# Side-chain replacements in a minibinder against odorant-binding protein 20

Target, odorant-binding protein 20 from Ditrysia: MGQDFIEICQIFFLDQVGHINEGIFVENHNVMCYIACIYKLTQAVKNNKLNLDLLIKQIDILYPTDMKEEVKKSVYACIHVQDNYDDMCEAIFYTTKCFYEFDPTYFIFA

Starting 65-residue binder: PLTPEEAREIERKKIEGFLALVIRAYNALAKKVREAGSASRREITMLNILQFMIDILIEQLEELN

Here is the predicted structure of the unmutated complex.
Amino acid sequence: MGQDFIEICQIFFLDQVGHINEGIFVENHNVMCYIACIYKLTQAVKNNKLNLDLLIKQIDILYPTDMKEEVKKSVYACIHVQDNYDDMCEAIFYTTKCFYEFDPTYFIFA
Amino acid sequence: PLTPEEAREIERKKIEGFLALVIRAYNALAKKVREAGSASRREITMLNILQFMIDILIEQLEELN
Repeated sequence: MGQDFIEICQIFFLDQVGHINEGIFVENHNVMCYIACIYKLTQAVKNNKLNLDLLIKQIDILYPTDMKEEVKKSVYACIHVQDNYDDMCEAIFYTTKCFYEFDPTYFIFA
Repeated sequence: PLTPEEAREIERKKIEGFLALVIRAYNALAKKVREAGSASRREITMLNILQFMIDILIEQLEELN
């Protein structure tokens, strides 16, 4: 389980994942699982889904005060997108894409 | 089939590889900020996120020993 995601986080996908902050979401399952792996690494995934409480906690810890509320708005608006997908990688990918489209200015992805 | 030690070594190498990538990203951004003399709010946040990832990965490596 964790080993599979670590493998998917490999650098082989840098040309396909290097422009996510610029709104380029390549619809490749390996790219989708890379995004999921990053969220899992940063402890925002529970039961194969992005967890609202964990995401809010991370925002409170990592973001400056003036950015926290704007970033949280995208989370509240988009967290339900993942419920439309059975596959975790797809669920997280399209939810993340929603975060970007909601407010590109406040979207930050590592 | 892999022995437990062989599986642990494979996992360690994967984590070390990803850690090296995150450290490179951190250093590149830190260099850009240093040369510019200032950091935007987005750049500060990205540095914080990258540092958080580095801390987690180091912790994971320590647990494998």

The site combined target helices, bearing Leu41, Leu62 and Asp66, with loops bearing Tyr63 and Ile108. The binder's first helix presented residues 14 and 18, and its second presented residues between 41 and 57. All structures and binding outcomes were computed, with no experiment behind them.

Each variant was compared with the reference, the best design up to that point. Replaced residues always belong to the binder, and their contact partners to the target.

## 1. Leu21→Met, Arg41→Glu, Thr45→Gln, Ile56→Lys

Leu21 had no regular partner, Arg41 formed a salt bridge with Asp66, Thr45 touched Tyr63 and Ile108, and Ile56 touched target Leu41. With these replacements, the binder was predicted to hold the target far less firmly. No reliable pose emerged. Glu41 may have repelled Asp66, while Lys56 brought charge to a hydrophobic contact.

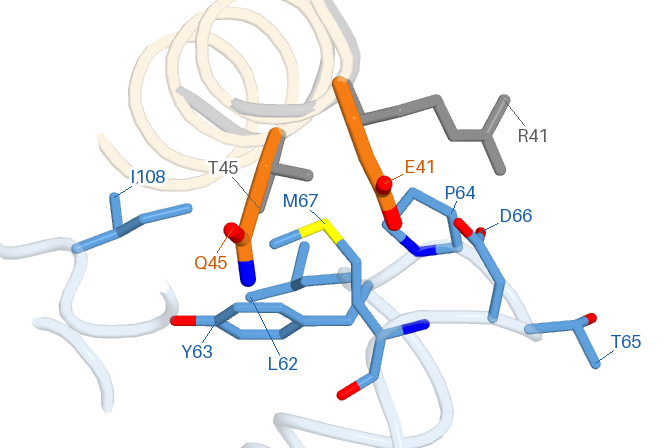
Thr45→Gln and Arg41→Glu near target Tyr63 and Asp66, overlaid on the earlier pose, with old side chains gray, new ones orange and target residues blue. Throughout, dashed lines are the polar contacts of just the one model drawn; only those that persist from model to model count as bonds in the text.

## 2. Leu21→Arg

Leu21 had no persistent contact. Predicted affinity stayed about level, and the reference was retained. Arg21 reached Ile11 and binder Arg41 gained Met67, but binder Phe52 lost Gln58. Position 21 seemed peripheral enough to accept a long, charged side chain.

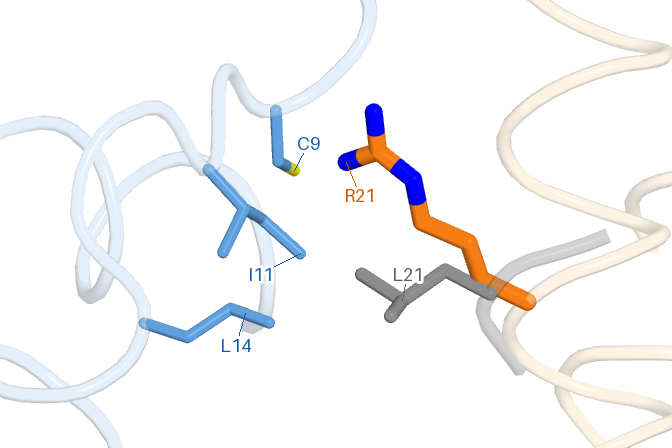
Leu21→Arg beside target Cys9, Ile11 and Leu14.

## 3. Phe18→Ile, Phe52→Asp

Phe18 lay against target Cys9, Ile38 and Leu41, and Phe52 against target Thr42, Gln58 and Leu62. The variant was predicted to bind far worse and could not be placed with confidence. Removing both rings probably left hydrophobic surface uncovered, and aspartate would be costly to bury.

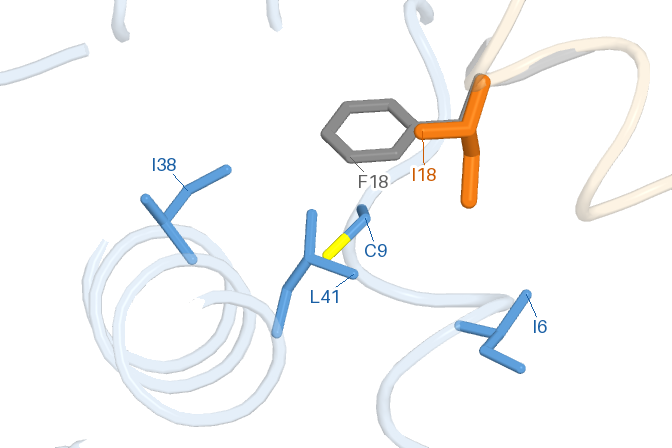
Phe18→Ile near target Cys9, Ile38 and Leu41, overlaid on the earlier pose.

## 4. Glu11→Asp, Leu21→Phe, Arg41→Leu, Arg42→Trp

Glu11 grazed Gln3 and Ile6, and Leu21 lacked a partner. Arg41 paired with Asp66, while Arg42 touched Ile108 and hydrogen-bonded to the backbone of Thr105 and Phe107. Predicted binding dropped sharply, leaving no dependable pose. Losing both arginines' polar contacts was a plausible cause.

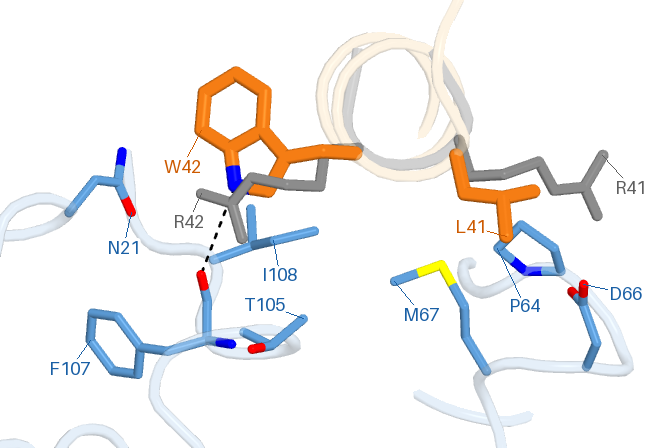
Arg42→Trp and Arg41→Leu near target Asp66, Thr105 and Phe107.

## 5. Phe18→Tyr, Phe52→Gln

The two rings covered patches around target Leu41 and Leu62, respectively. These replacements made for a worse binder in the prediction, with an uncertain pose. Both added polar groups to largely nonpolar surroundings, so either could have been responsible.

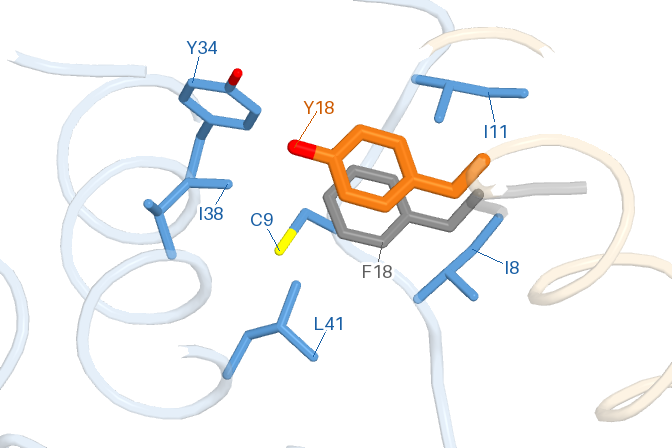
Phe18→Tyr among target Cys9, Ile38 and Leu41.

## 6. Arg41→Tyr

Arg41 supplied the salt bridge to Asp66. The predicted effect on binding was favorable, and this variant became the reference. Tyr41 hydrogen-bonded to Asp66 and rested against Pro64. Binder Phe18 also gained Gln10 and Phe13, and Leu21 gained Gln10. A neutral hydrogen bond with added packing apparently more than replaced the charge pair.

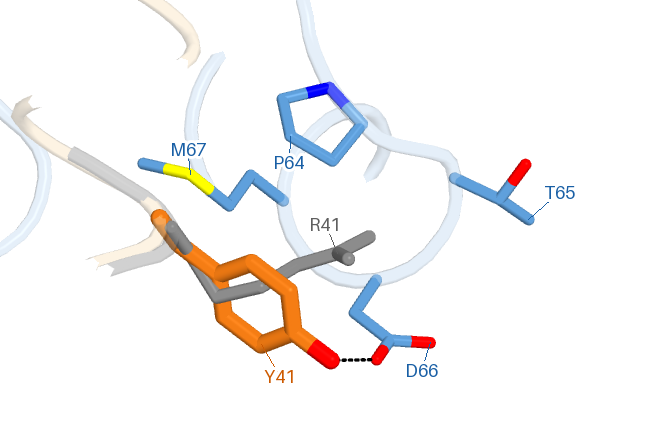
Arg41→Tyr beside target Pro64 and Asp66.

## 7. Lys14→Ala, Val22→Leu

Lys14 formed a salt bridge with Glu7, and Val22 brushed Phe13. The binder was now predicted to hold the target less firmly. Ala14 only skimmed Phe5, and Leu22 found no lasting partner. Nearby binder residues picked up Phe5 and Ile6, but Phe18 lost Cys9, Gln10 and Phe13, suggesting that the first helix sat less favorably.

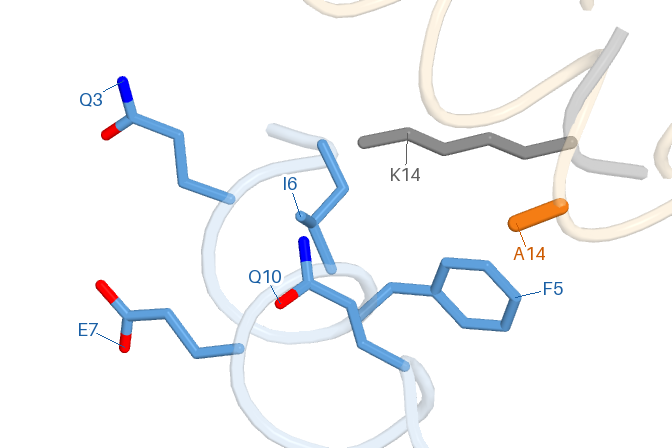
Lys14→Ala near target Phe5 and Glu7.

## 8. Arg42→Lys, Thr45→Ala

Arg42 bonded to the backbone of Thr105 and Phe107, while Thr45 touched Tyr63 and Ile108. Predicted affinity went up, and both replacements were carried forward. Lys42 preserved the backbone bonds, and Ala45 retained Tyr63. Binder Ile44 gained Pro64 and Ile49 gained Tyr63. The smaller alanine may have let the helix settle closer, although neither replacement was tested alone.

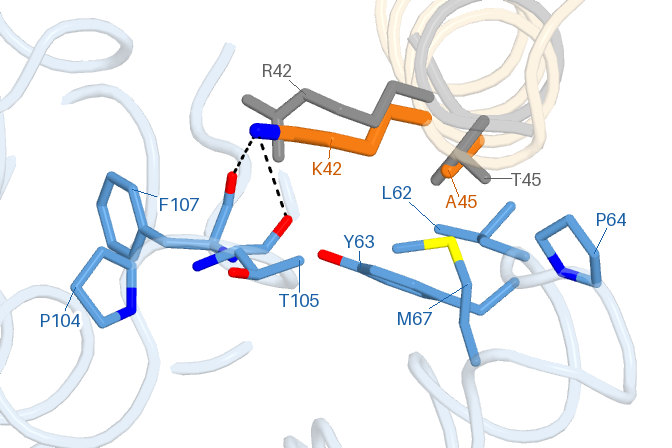
Arg42→Lys and Thr45→Ala near target Tyr63, Thr105 and Phe107.

## 9. Ile44→Glu, Phe52→Tyr

Ile44 touched Pro64, and Phe52 touched target Thr42 and Leu62. The variant was predicted to bind about as well and was not adopted. Both new residues kept the same partners, presumably because tyrosine preserved the ring and glutamate's methylenes could still meet the proline.

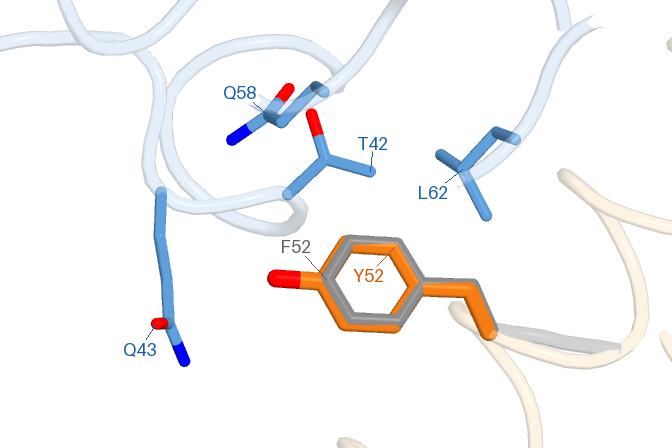
Phe52→Tyr beside target Thr42 and Leu62.

## 10. Lys14→Arg, Phe18→Leu, Ile49→Val, Leu57→Gly

Lys14 paired with Glu7, and Phe18 spanned target Ile6, Cys9, Gln10, Phe13 and Leu41. Ile49 touched Leu62, Tyr63 and Ala110, and Leu57 touched target Leu41. Computed binding fell steeply. Arg14 lost the salt bridge, Leu18 reached only Ile11, Val49 kept only Tyr63, and Gly57 lost contact. Shrinking several hydrophobic side chains probably hollowed out the interface.

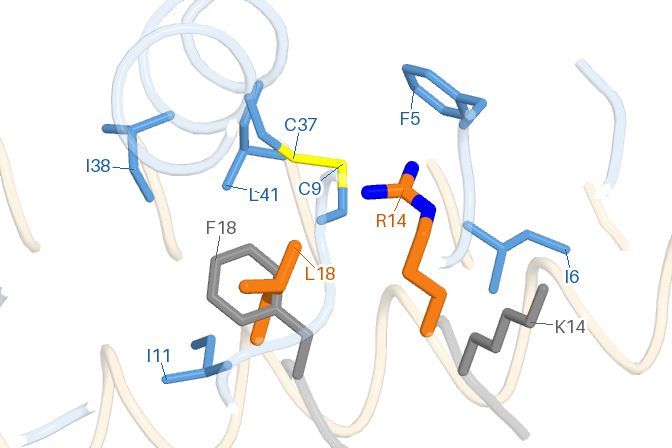
Phe18→Leu and Lys14→Arg near target Ile6, Ile11 and Leu41.

## 11. Lys14→Glu, Ile44→Phe, Ala45→Arg, Asn48→Phe

Lys14 paired with Glu7, Ile44 touched Pro64, Ala45 touched Tyr63, and Asn48 hydrogen-bonded to the Leu62 backbone. The combination made for a far worse predicted binder, with no credible pose. The bulky residues likely crowded target residues 62–64, and Phe48 could not supply asparagine's hydrogen bond.

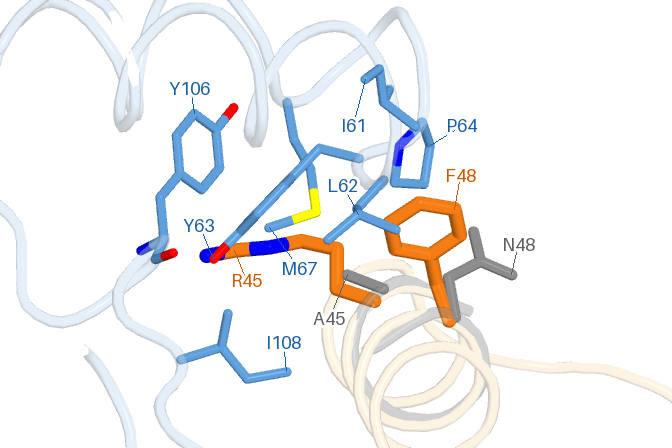
Ala45→Arg and Asn48→Phe near target Leu62, Tyr63 and Pro64, overlaid on the earlier pose.

## 12. Glu11→Arg, Lys14→Glu, Tyr41→Ser, Ile44→Glu

Glu11 touched Gln3, Lys14 touched Ile6 and paired with Glu7, Tyr41 now lay against Met67 and Tyr106, and Ile44 touched Pro64. The modelled effect on binding was favorable, making this the new reference. Ser41 hydrogen-bonded to Asp66 and touched Pro64 and Met67. Glu44 kept Pro64, Glu14 met Ile8, and Arg11 grazed Gln3 and Ile8. The Asp66 bond may have helped, but no replacement could be credited individually. The Glu7 salt bridge appeared dispensable here.

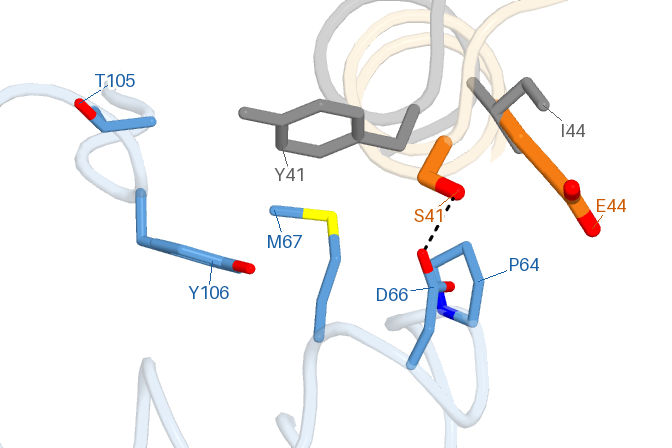
Tyr41→Ser and Ile44→Glu beside target Pro64, Asp66 and Met67.

## 13. Leu21→Asp, Ala45→Leu, Met46→Leu, Leu64→Phe

Leu21 by now touched Ile11, Ala45 touched Tyr63, Met46 touched Ile108 and Ala110, and Leu64 had no regular partner. The binder was expected to hold the target much less firmly, and its placement was unreliable. Crowding by Leu45 was one candidate, consistent with the earlier variants carrying glutamine or arginine there.

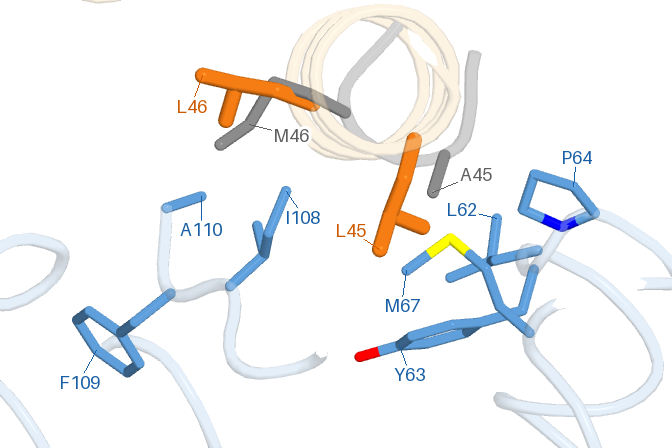
Ala45→Leu and Met46→Leu near target Tyr63, Ile108 and Ala110.

## 14. Glu14→Met, Ala45→Asp, Phe52→Tyr, Leu57→Phe

Glu14 touched Ile8, Ala45 touched Tyr63, Phe52 touched target Thr42 and Leu62, and Leu57 touched target Leu41. Predicted affinity went far down, and no trustworthy pose remained. Since Tyr52 had been tolerated before, a likelier cause was Asp45, which added size and charge against Tyr63.

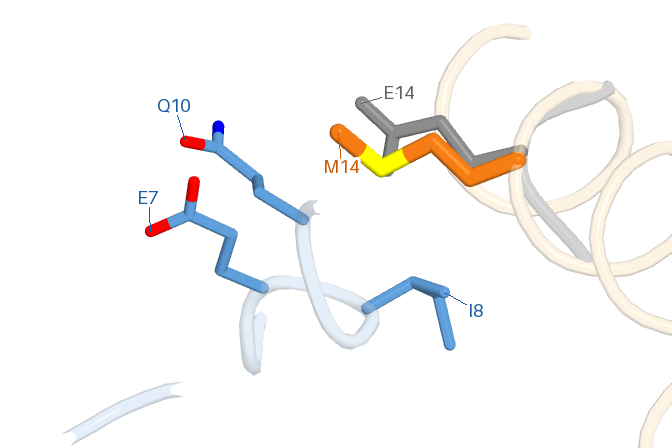
Glu14→Met near target Glu7 and Ile8, overlaid on the earlier pose.

## 15. Glu14→Asp, Phe52→Trp, Glu63→Ile, Leu64→Met

Glu14 touched Ile8 and Phe52 touched target Thr42 and Leu62, whereas Glu63 and Leu64 made no lasting contact. The variant was predicted to bind worse. Asp14 kept Ile8, and Ile63 and Met64 stayed unengaged. Trp52 added Gln58, but binder Ile56 lost Gln43. These small contact changes did not clearly explain the decline.

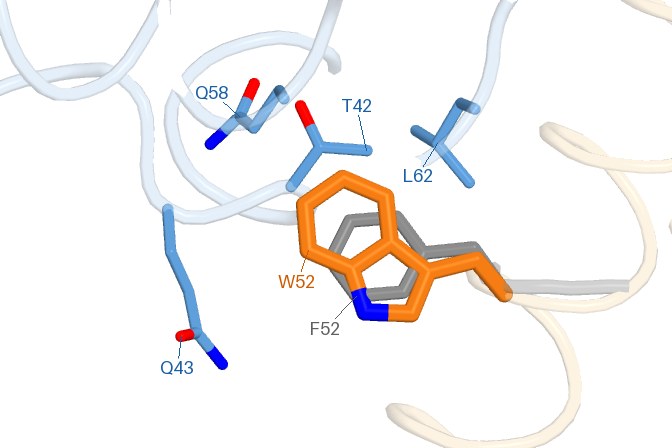
Phe52→Trp among target Thr42, Gln43, Gln58 and Leu62.

## 16. Lys42→Val

Lys42 touched Ile108 and hydrogen-bonded to the backbone of Thr105 and Phe107. With valine, predicted binding dropped, and the reference stood. Val42 touched Met67 and Ile108 but lacked the bonds, while binder Ile49 lost Ala110 and Ile56 lost Gln43. Hydrophobic contact apparently could not substitute for a donor reaching the backbone.

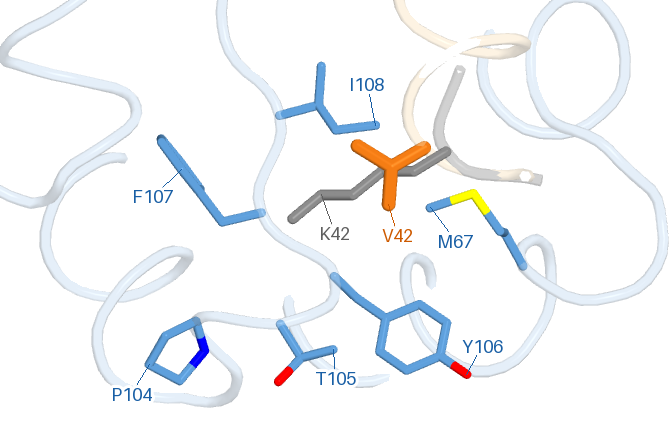
Lys42→Val near target Met67, Thr105, Phe107 and Ile108.

## The best design and the target's preferences

Variant 12 was the best overall, with a confident modelled interface and far better predicted binding than the start. It carried Glu11→Arg, Lys14→Glu, Arg41→Ser, Arg42→Lys, Ile44→Glu and Thr45→Ala.

Final sequence: PLTPEEAREIRRKEIEGFLALVIRAYNALAKKVREAGSASSKEEAMLNILQFMIDILIEQLEELN

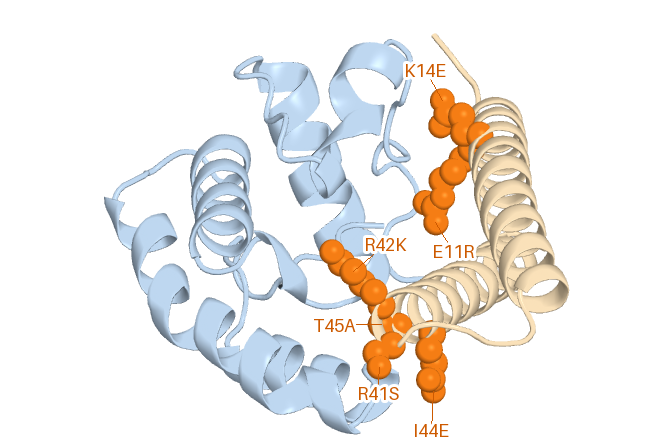
The final complex, with the target pale blue, the binder pale orange and side chains differing from the start as orange spheres.

The predictions favored hydrophobic coverage of target Leu41, Leu62, Tyr63 and Ile108, supplied by binder Phe18, Met46, Ile49, Phe52, Met53, Ile56 and Leu57. They favored polar anchors alongside: lysine or arginine at binder position 42 for the Thr105 and Phe107 backbone, a hydroxyl at 41 for Asp66, and Asn48 for the Leu62 backbone. Position 45 did best with alanine, 52 accepted phenylalanine or tyrosine, and 44 tolerated glutamate.

The predictions argued against a nonpolar residue at 42. Less certainly, because these replacements came in groups, they disfavored anything larger than threonine at 45, replacing Phe18, losing the ring at 52, and shrinking or charging the hydrophobic face.